Fitting a minibinder to a Brevundimonas nucleotidyl transferase domain protein

The surface covered by the binder had a helical patch of aromatic and aliphatic side chains, an exposed strand edge, and flanking aspartates and arginines. It belonged to a polymerase nucleotidyl transferase domain-containing protein from an unclassified Brevundimonas. All structures and binding outcomes here were computed, and none was measured.

Target sequence: MDRPQTLLDQVLDVLRAHQEAAKAAGAELIGVVGSIARGDAGADSDVDVVFDARDDLDYWRLGGLQMDLQDALGRRVDLVDRLMMRPERWRYMAEDLVPL

Starting binder, 89 residues: PESISVEEAKRRFRGFKSLLLVLRPLNPGDPWEVNVLVDIGGRVEEYLLKKAPSRDEAERLAEEIAAELAKALGVEQLIILRLPRDPPN

This is the structural model for those sequences.
Amino acid sequence: MDRPQTLLDQVLDVLRAHQEAAKAAGAELIGVVGSIARGDAGADSDVDVVFDARDDLDYWRLGGLQMDLQDALGRRVDLVDRLMMRPERWRYMAEDLVPL
Amino acid sequence: PESISVEEAKRRFRGFKSLLLVLRPLNPGDPWEVNVLVDIGGRVEEYLLKKAPSRDEAERLAEEIAAELAKALGVEQLIILRLPRDPPN
Repeated sequence: MDRPQTLLDQVLDVLRAHQEAAKAAGAELIGVVGSIARGDAGADSDVDVVFDARDDLDYWRLGGLQMDLQDALGRRVDLVDRLMMRPERWRYMAEDLVPL
Repeated sequence: PESISVEEAKRRFRGFKSLLLVLRPLNPGDPWEVNVLVDIGGRVEEYLLKKAPSRDEAERLAEEIAAELAKALGVEQLIILRLPRDPPN
């Protein structure tokens, strides 16, 4: 009797399904960090999504993507710009990263 | 970014339909900022509206400001983009 996908699996599937919309916004979705990536998320945990911004990043399309992801996941979504993060902080965050 | 009041934003951007708010700290330990982004002829300009000492306060302020600007500009709502540079654990 196999169980359905984990929460992390569901998040990753939703992110993969929105990668074209992210690219249209000038963003490349990289993966998930935080409590969902670690497997210790509660019912109210946010989804922390890491992306790489391109030079043509469109903030309005990115905002729309964030809303669409929240609707699909039923959770608040934070978009984390990897290239703007300080390297020391990224080293810690990257330990938990689950890539798409 | 240039700091302007919410009242100045209402005056300066009257008639605009392409605004959004962004919440972000620039660095860990800095105050959270509630900024407005405006597309002016394909060029994005960013203005600081408020600073807050915490993420929760910034979220609350952003919701209030978004509602105030939406009403003043005649749109149903403004998007609030959560774009932290160093997310909390």

At the start, binder Leu20, Leu37 and Val44 lay against the target's Tyr59 and Trp60. The binder's fourth strand, including Leu81, Arg82 and Leu83, ran beside target Leu79, while Arg55 and Glu59 on its second helix formed salt bridges with target Asp78 and Arg76, respectively. Every substitution was in the binder, and each variant was built from and compared with the reference, the best design up to that point.

1. The variant with Asn27Asp, Leu73Ser and Pro84Val was predicted to be stabilizing for binding. On the fourth strand, Pro84 had rested against target Asp78. Valine kept that contact, reached target Val80 and made backbone hydrogen bonds with target Leu79 and Asp81, plausibly because it has the amide hydrogen that proline lacks. Loop residue Asp27 gained a salt bridge to target Arg86, while position 73 stayed out of contact. All three substitutions were carried forward in the new reference.

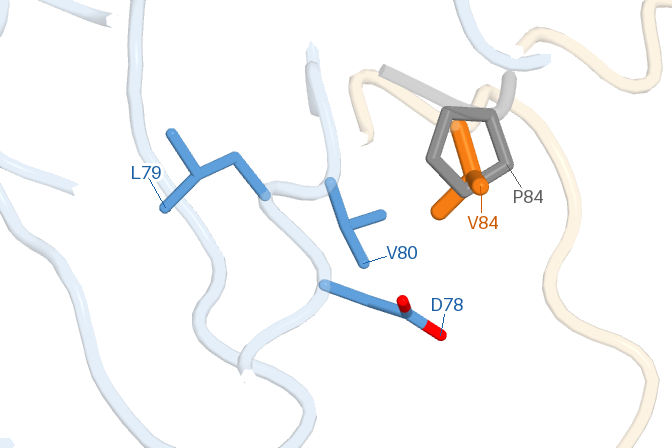
Pro84Val beside target Asp78, Leu79 and Val80, with the old side chain gray, the new one orange and target residues blue. Each close-up shows one of several predicted models, with close polar atoms joined by dashes; some don't hold up in repeat predictions, and the text doesn't count them.

2. The predicted affinity of the Arg82Asp and Asn89Trp variant came out far behind the reference, with no reliable placement on the target. Arg82 had leaned on target Gln66 and paired its backbone with target Leu79, whereas terminal Asn89 had only grazed the surface. An aspartate at 82 may have been repelled by target Asp78, though the tryptophan's effect could not be separated.

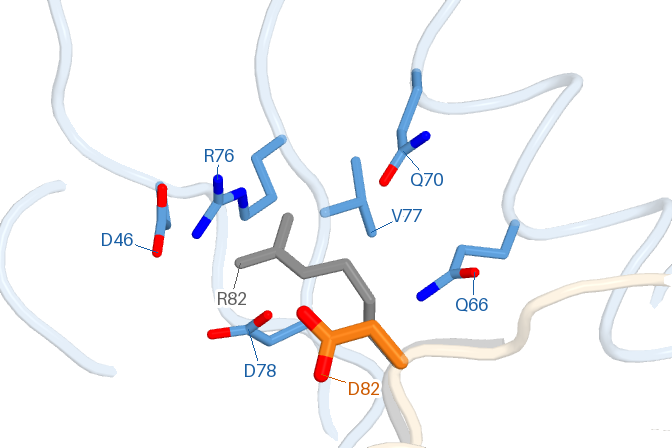
Arg82Asp with target Gln66, Gln70, Arg76 and Asp78.

3. Introducing Leu20Glu, Pro28Leu and Arg55Asp was predicted to lower binding. On the first strand, Leu20 had touched target Tyr59 and Trp60, but glutamate kept only Trp60. Reversing the charge at 55 replaced salt bridges to target Asp46 and Asp78 with a like charge near Asp46. Either change could have been costly, while loop position 28 had little contact to lose.

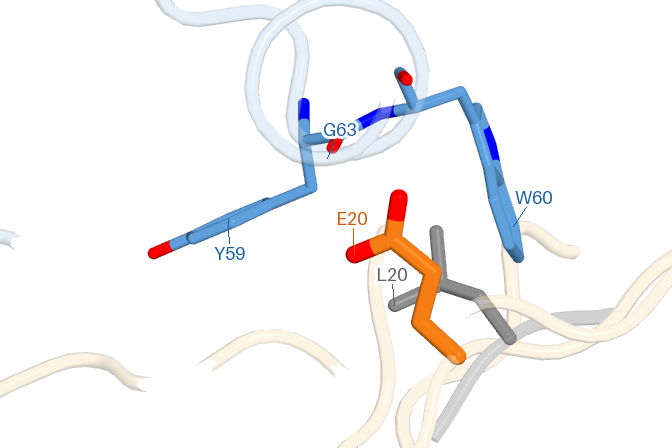
Leu20Glu with target Tyr59, Trp60 and Gly63.

4. Once Leu81Asp and Arg82Lys were made, the binder was expected to grip far more loosely than the reference, and its position became uncertain. Leu81 had nestled against target Leu62 and Gln66. Lysine preserved the charge at 82, so suspicion fell mainly on the aspartate, since burying a carboxylate strips away its favorable contacts with water.

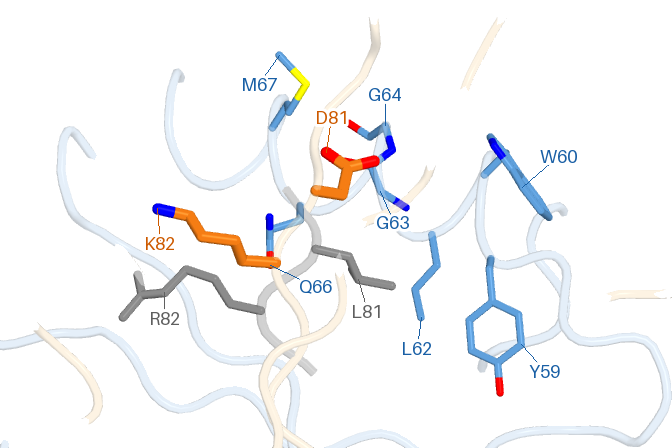
Arg82Lys and Leu81Asp, laid onto the reference pose, near target Tyr59, Leu62 and Gln66.

5. For Asp27Gly, Glu59Lys and Arg85Gln, the computed binding outlook was negative. The salt bridges from binder Asp27 to target Arg86 and from binder Glu59 to target Arg76 disappeared, and binder Leu81 lost target Gln66. In exchange, Lys59 paired with target Asp46 and Asp78, and Gln85 hydrogen-bonded to target Asp81. The new polar contacts apparently did not repay the losses.

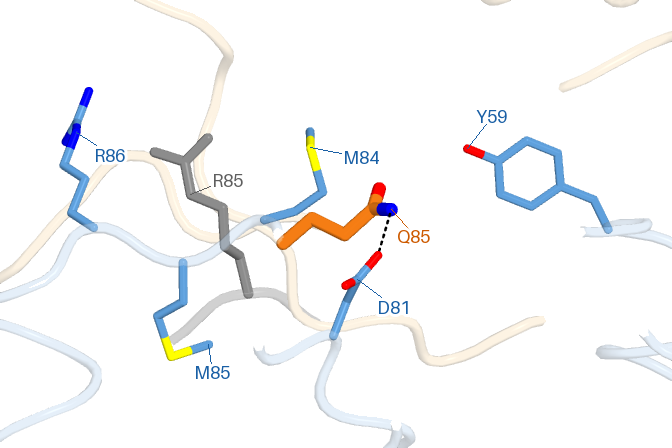
Arg85Gln with target Asp81, Met84, Met85 and Arg86.

6. The variant with Asp27Val and Asp86Trp was predicted to be neutral for binding. These loop positions gave up their salt bridges to target Arg86, and position 86 also its bridge to target Arg89. Tryptophan instead lay against target Met85, Arg86 and Arg89, with a backbone hydrogen bond to Met84. Packing may have offset the lost charge pairing, but neither substitution was kept.

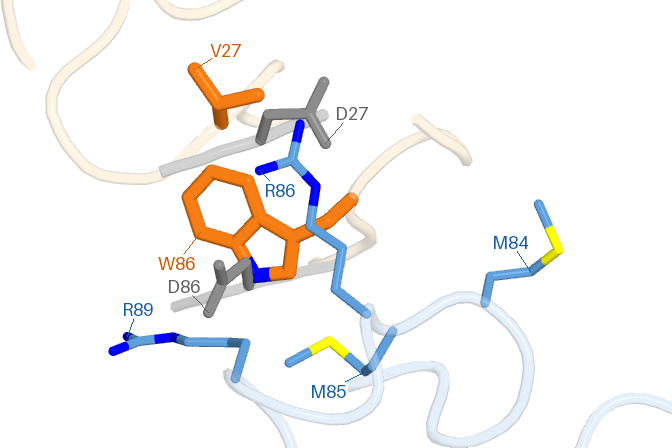
Asp86Trp and Asp27Val near target Met84, Met85, Arg86 and Arg89, with the old binder laid onto the new pose.

7. With Leu20Lys and Leu81Met, modelled affinity fell far behind the reference, and no dependable complex emerged. Leu20 had covered target Tyr59 and Trp60, and Leu81 had met target Leu62 and Gln66. Methionine is still hydrophobic, so the charged lysine seemed the likelier cause, although neither was tested alone.

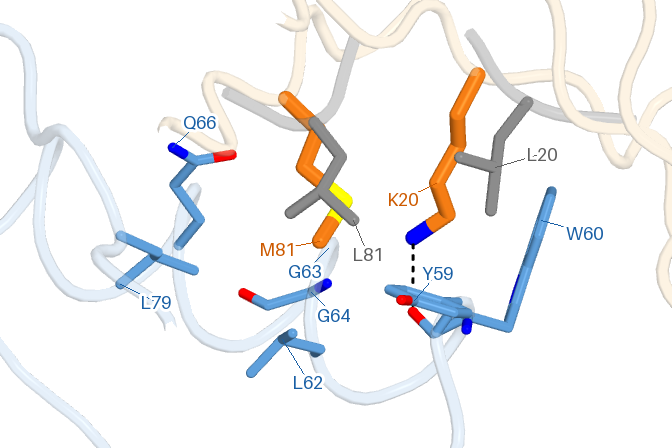
Leu81Met and Leu20Lys with target Tyr59, Trp60, Leu62 and Gln66.

8. Introducing Leu37Ser and Asp56Trp lowered predicted binding sharply and left the binding mode unresolved. Leu37, on the second strand, had pressed against target Tyr59, whereas helical Asp56 had no lasting contact. A small, polar serine would cover that ring poorly, though a bulky tryptophan might also have disturbed the binder itself.

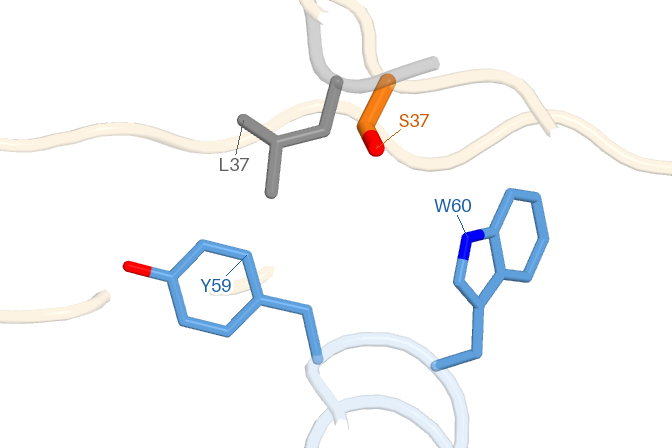
Leu37Ser with target Tyr59 and Trp60.

9. Once Asp39Phe and Arg85Ala were made, the binder was expected to hold on about as tightly as the reference, which stayed in place. Asp39 on the second strand had contacted target Trp60, and loop residue Arg85 target Met84. Their replacements only brushed the surface, suggesting that neither original side chain was essential. An aromatic ring near the target's tryptophan did not guarantee packing.

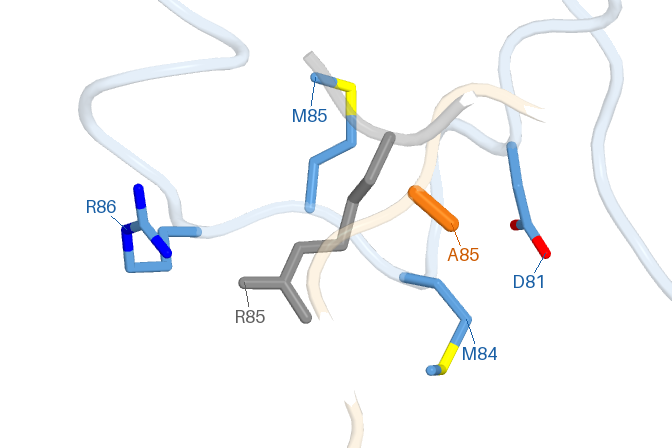
Arg85Ala with target Asp81, Met84, Met85 and Arg86.

10. For Leu20Lys and Leu83Asp, the predicted binding outlook was strongly negative, and the binder could not be placed with confidence. Leu83 had sat among target Phe51, Tyr59 and Leu79, and Leu20 against target Tyr59 and Trp60. Both substitutions put charge where nonpolar surfaces had met, a probable reason for the loss.

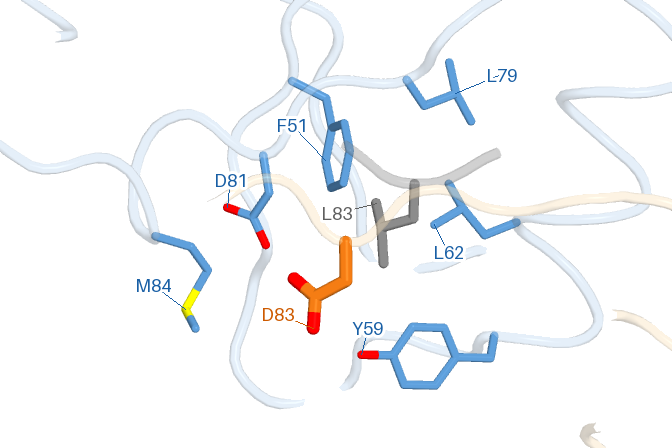
Leu83Asp with target Phe51, Tyr59, Leu62 and Leu79.

11. The variant with Asp39Glu, Val44Ser and Leu83Lys was computed to be severely destabilizing for binding, with no trustworthy bound arrangement. The change at 39 was conservative, but serine removed a hydrophobic third-strand side chain that had touched target Tyr59 and Trp60. Either sign of charge at 83 had now accompanied a large loss, consistent with its nonpolar surroundings.

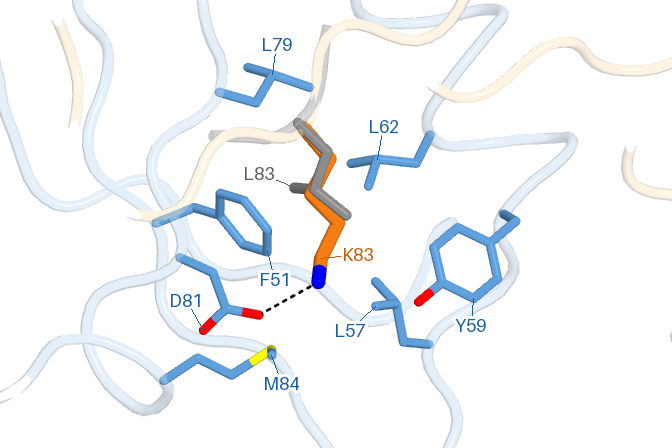
Leu83Lys with target Phe51, Leu57, Tyr59 and Leu79.

12. The predicted affinity of the Asp27Gly and Glu59Arg variant trailed the reference. Glycine gave up the salt bridge to target Arg86. Arg59 lay against target Arg76, putting like charges together where glutamate had formed a salt bridge. Both charge reversals at 59 came with Asp27Gly, so the cost could not be divided between the positions.

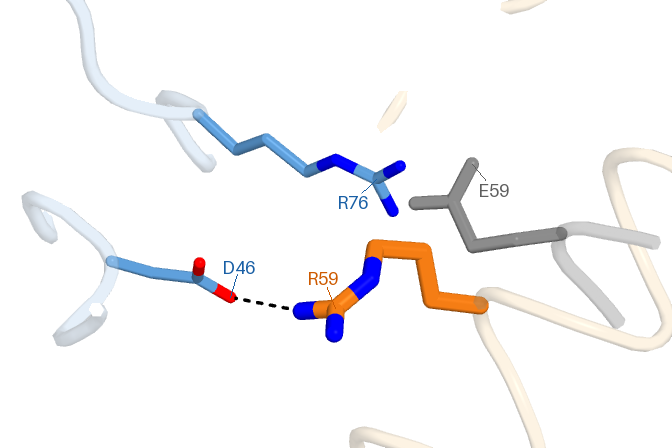
Glu59Arg with target Asp46 and Arg76.

13. Introducing Asp39Tyr and Arg82Asp was predicted to reduce binding greatly, and the modelled complex was unreliable. Position 39, beside target Trp60, had accepted an aromatic residue in variant 9, whereas Arg82Asp had also featured in the large loss of variant 2. That pointed toward position 82, where aspartate would shorten the side chain lying on target Gln66 and bring negative charge near target Asp78.

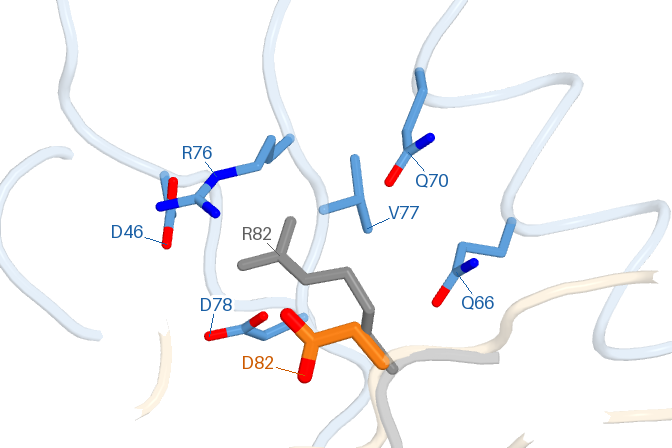
Arg82Asp, laid onto the reference pose, near target Gln66, Arg76 and Asp78.

14. Once Leu37Asn, Arg55Thr and Ile79Ala were made, the expected grip was far looser than the reference's, with no convincing fit to the target. Leu37 had contacted target Tyr59, Arg55 had paired with target Asp46 and Asp78, and loop residue Ile79 had covered target Gly63 and Met67. Hydrophobic bulk and a positive charge were removed together, so no single cause stood out.

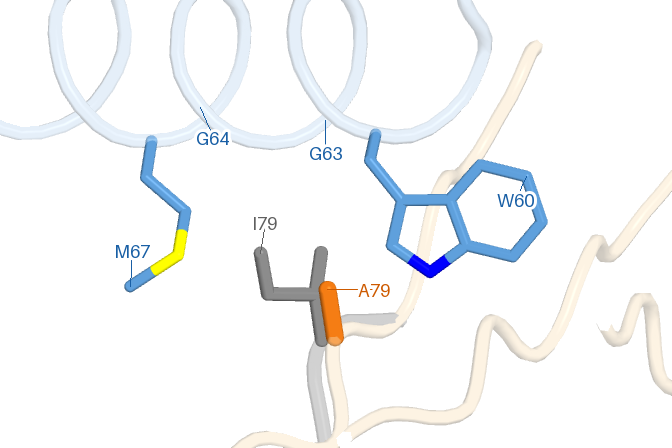
Ile79Ala, laid onto the reference pose, near target Trp60, Gly63, Gly64 and Met67.

15. For Leu20Glu, Asp56Gly and Leu83Phe, the modelled binding outlook was strongly negative. Phenylalanine kept target Phe51 and Tyr59 but traded target Leu79 for Leu62 and Asp81, hinting that shape mattered as well as hydrophobicity. However, Glu20 again lost target Tyr59, and glycine at 56 may have loosened the binder's helix.

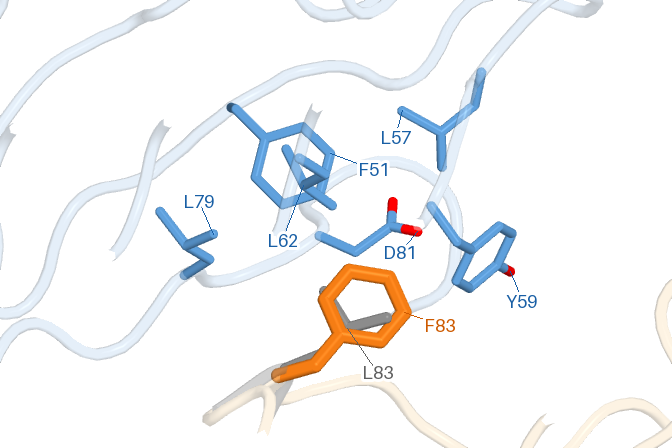
Leu83Phe with target Phe51, Tyr59, Leu62, Leu79 and Asp81.

16. The variant with Arg55Asn and Arg85Val was predicted to be destabilizing for binding. Valine retained the contact with target Met84, but the short, neutral asparagine lost the salt bridges to target Asp46 and Asp78. That seemed the likelier cost, although binder Leu83 also slipped away from target Leu79.

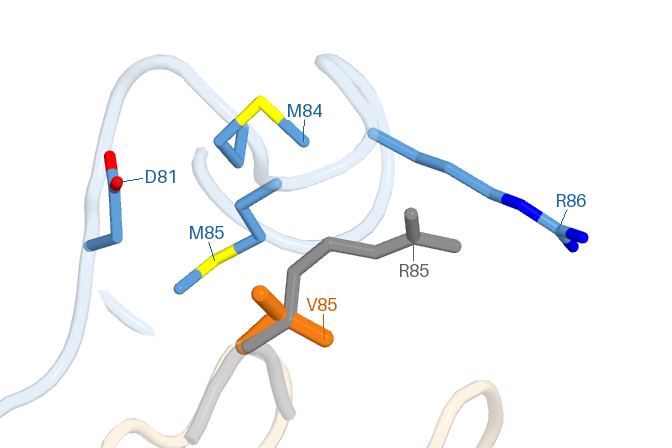
Arg85Val with target Asp81, Met84, Met85 and Arg86.

17. With Leu20Val, Arg55Lys and Val84Gln, computed affinity came out behind the reference. Lys55 preserved the salt bridges to target Asp46 and Asp78, and Gln84 preserved the backbone pairing. Yet Val20 no longer reached target Tyr59, Gln84 lacked valine's contact with target Asp78, and binder Asp39 left target Trp60. Thinner packing was a plausible explanation.

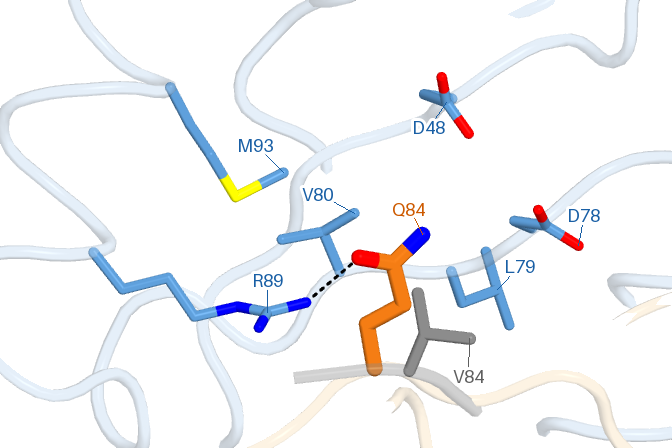
Val84Gln with target Asp78, Leu79, Val80 and Met93.

18. Introducing Arg14Pro and Asn35Ala was predicted to raise binding greatly, and both were carried into the new reference. Neither loop position 14 nor second-strand position 35 made lasting target contact before or after, so direct contacts did not explain the gain. Elsewhere, binder Lys17 and Leu19 settled against target Trp60 and the Ser18 backbone hydrogen-bonded to it, while binder Leu20 and Asp39 withdrew from that ring. Proline's rigidity or alanine's smaller size may have reshaped this edge of the binder.

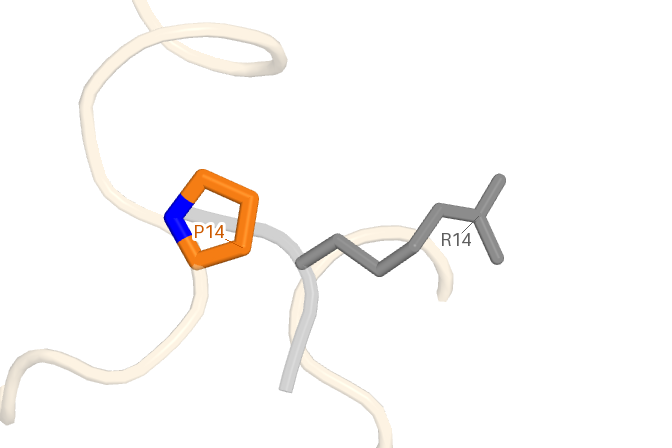
Arg14Pro, with no target residue close enough to be drawn.

19. Once Asp27Asn and Val84Pro were made, the binder was expected to grip far more loosely than the reference. Both restored starting residues. Asn27 lost the salt bridge that aspartate now made with target Arg89, and proline lost target Val80 and the backbone hydrogen bonds to target Leu79 and Asp81. Binder Asp86 also lost its backbone bond to target Met84. This mirrored variant 1 and supported a role for strand pairing, without isolating it.

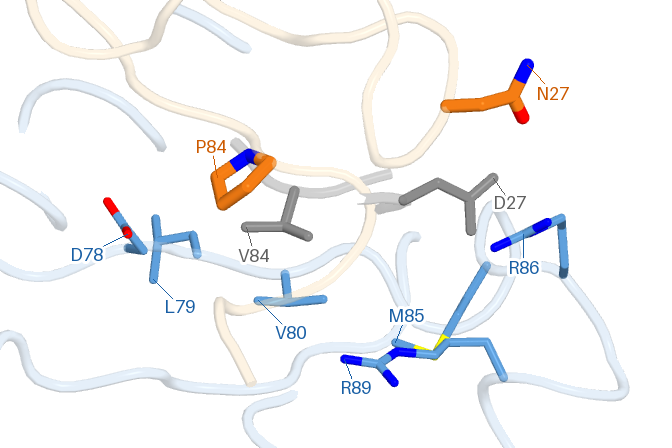
Val84Pro and Asp27Asn with target Asp78, Leu79, Val80, Arg86 and Arg89.

The best design overall was variant 18, predicted to bind far better than the start, with a confidently modelled interface. It carried Arg14Pro, Asn27Asp, Asn35Ala, Leu73Ser and Pro84Val.

Final binder: PESISVEEAKRRFPGFKSLLLVLRPLDPGDPWEVAVLVDIGGRVEEYLLKKAPSRDEAERLAEEIAAELAKASGVEQLIILRLVRDPPN

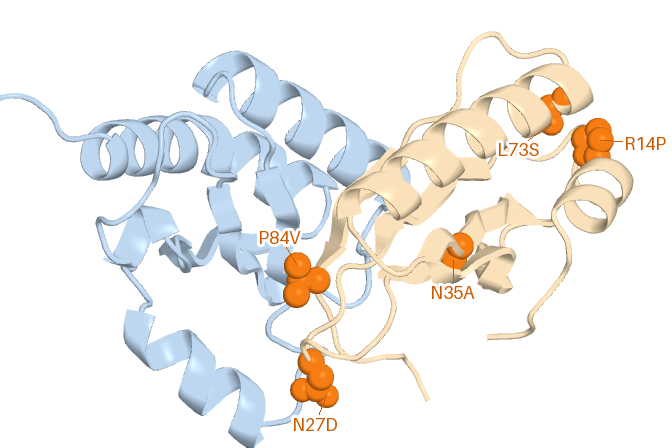
The whole final complex, with the target pale blue, the binder pale orange and side chains that differ from the start as orange spheres.

The predictions favored a binder whose fourth strand paired with the target backbone at Leu79 and Asp81, with valine at binder position 84. They favored leucines at 81 and 83 against the target's Phe51, Tyr59, Leu62 and Leu79, and arginine at 82 along target Gln66. Aliphatic side chains at binder positions 19, 37, 44 and 79 covered target Tyr59 and Trp60. Binder Leu20 had served there until Pro14 and Ala35 arrived, a pair that apparently helped indirectly.

Around this core, the favored designs matched charges, with binder Arg55 facing target Asp46 and Asp78, and binder Asp27 and Asp86 facing the target's Arg86 and Arg89 region. Those binder aspartates could be traded together for valine and tryptophan, and positions 39 and 85 also appeared tolerant. The predictions argued against proline at 84, aspartate at 82, loss of positive charge at 55, and charged or small polar residues in the hydrophobic patch. Because substitutions always came in groups, each single-position preference remained an inference.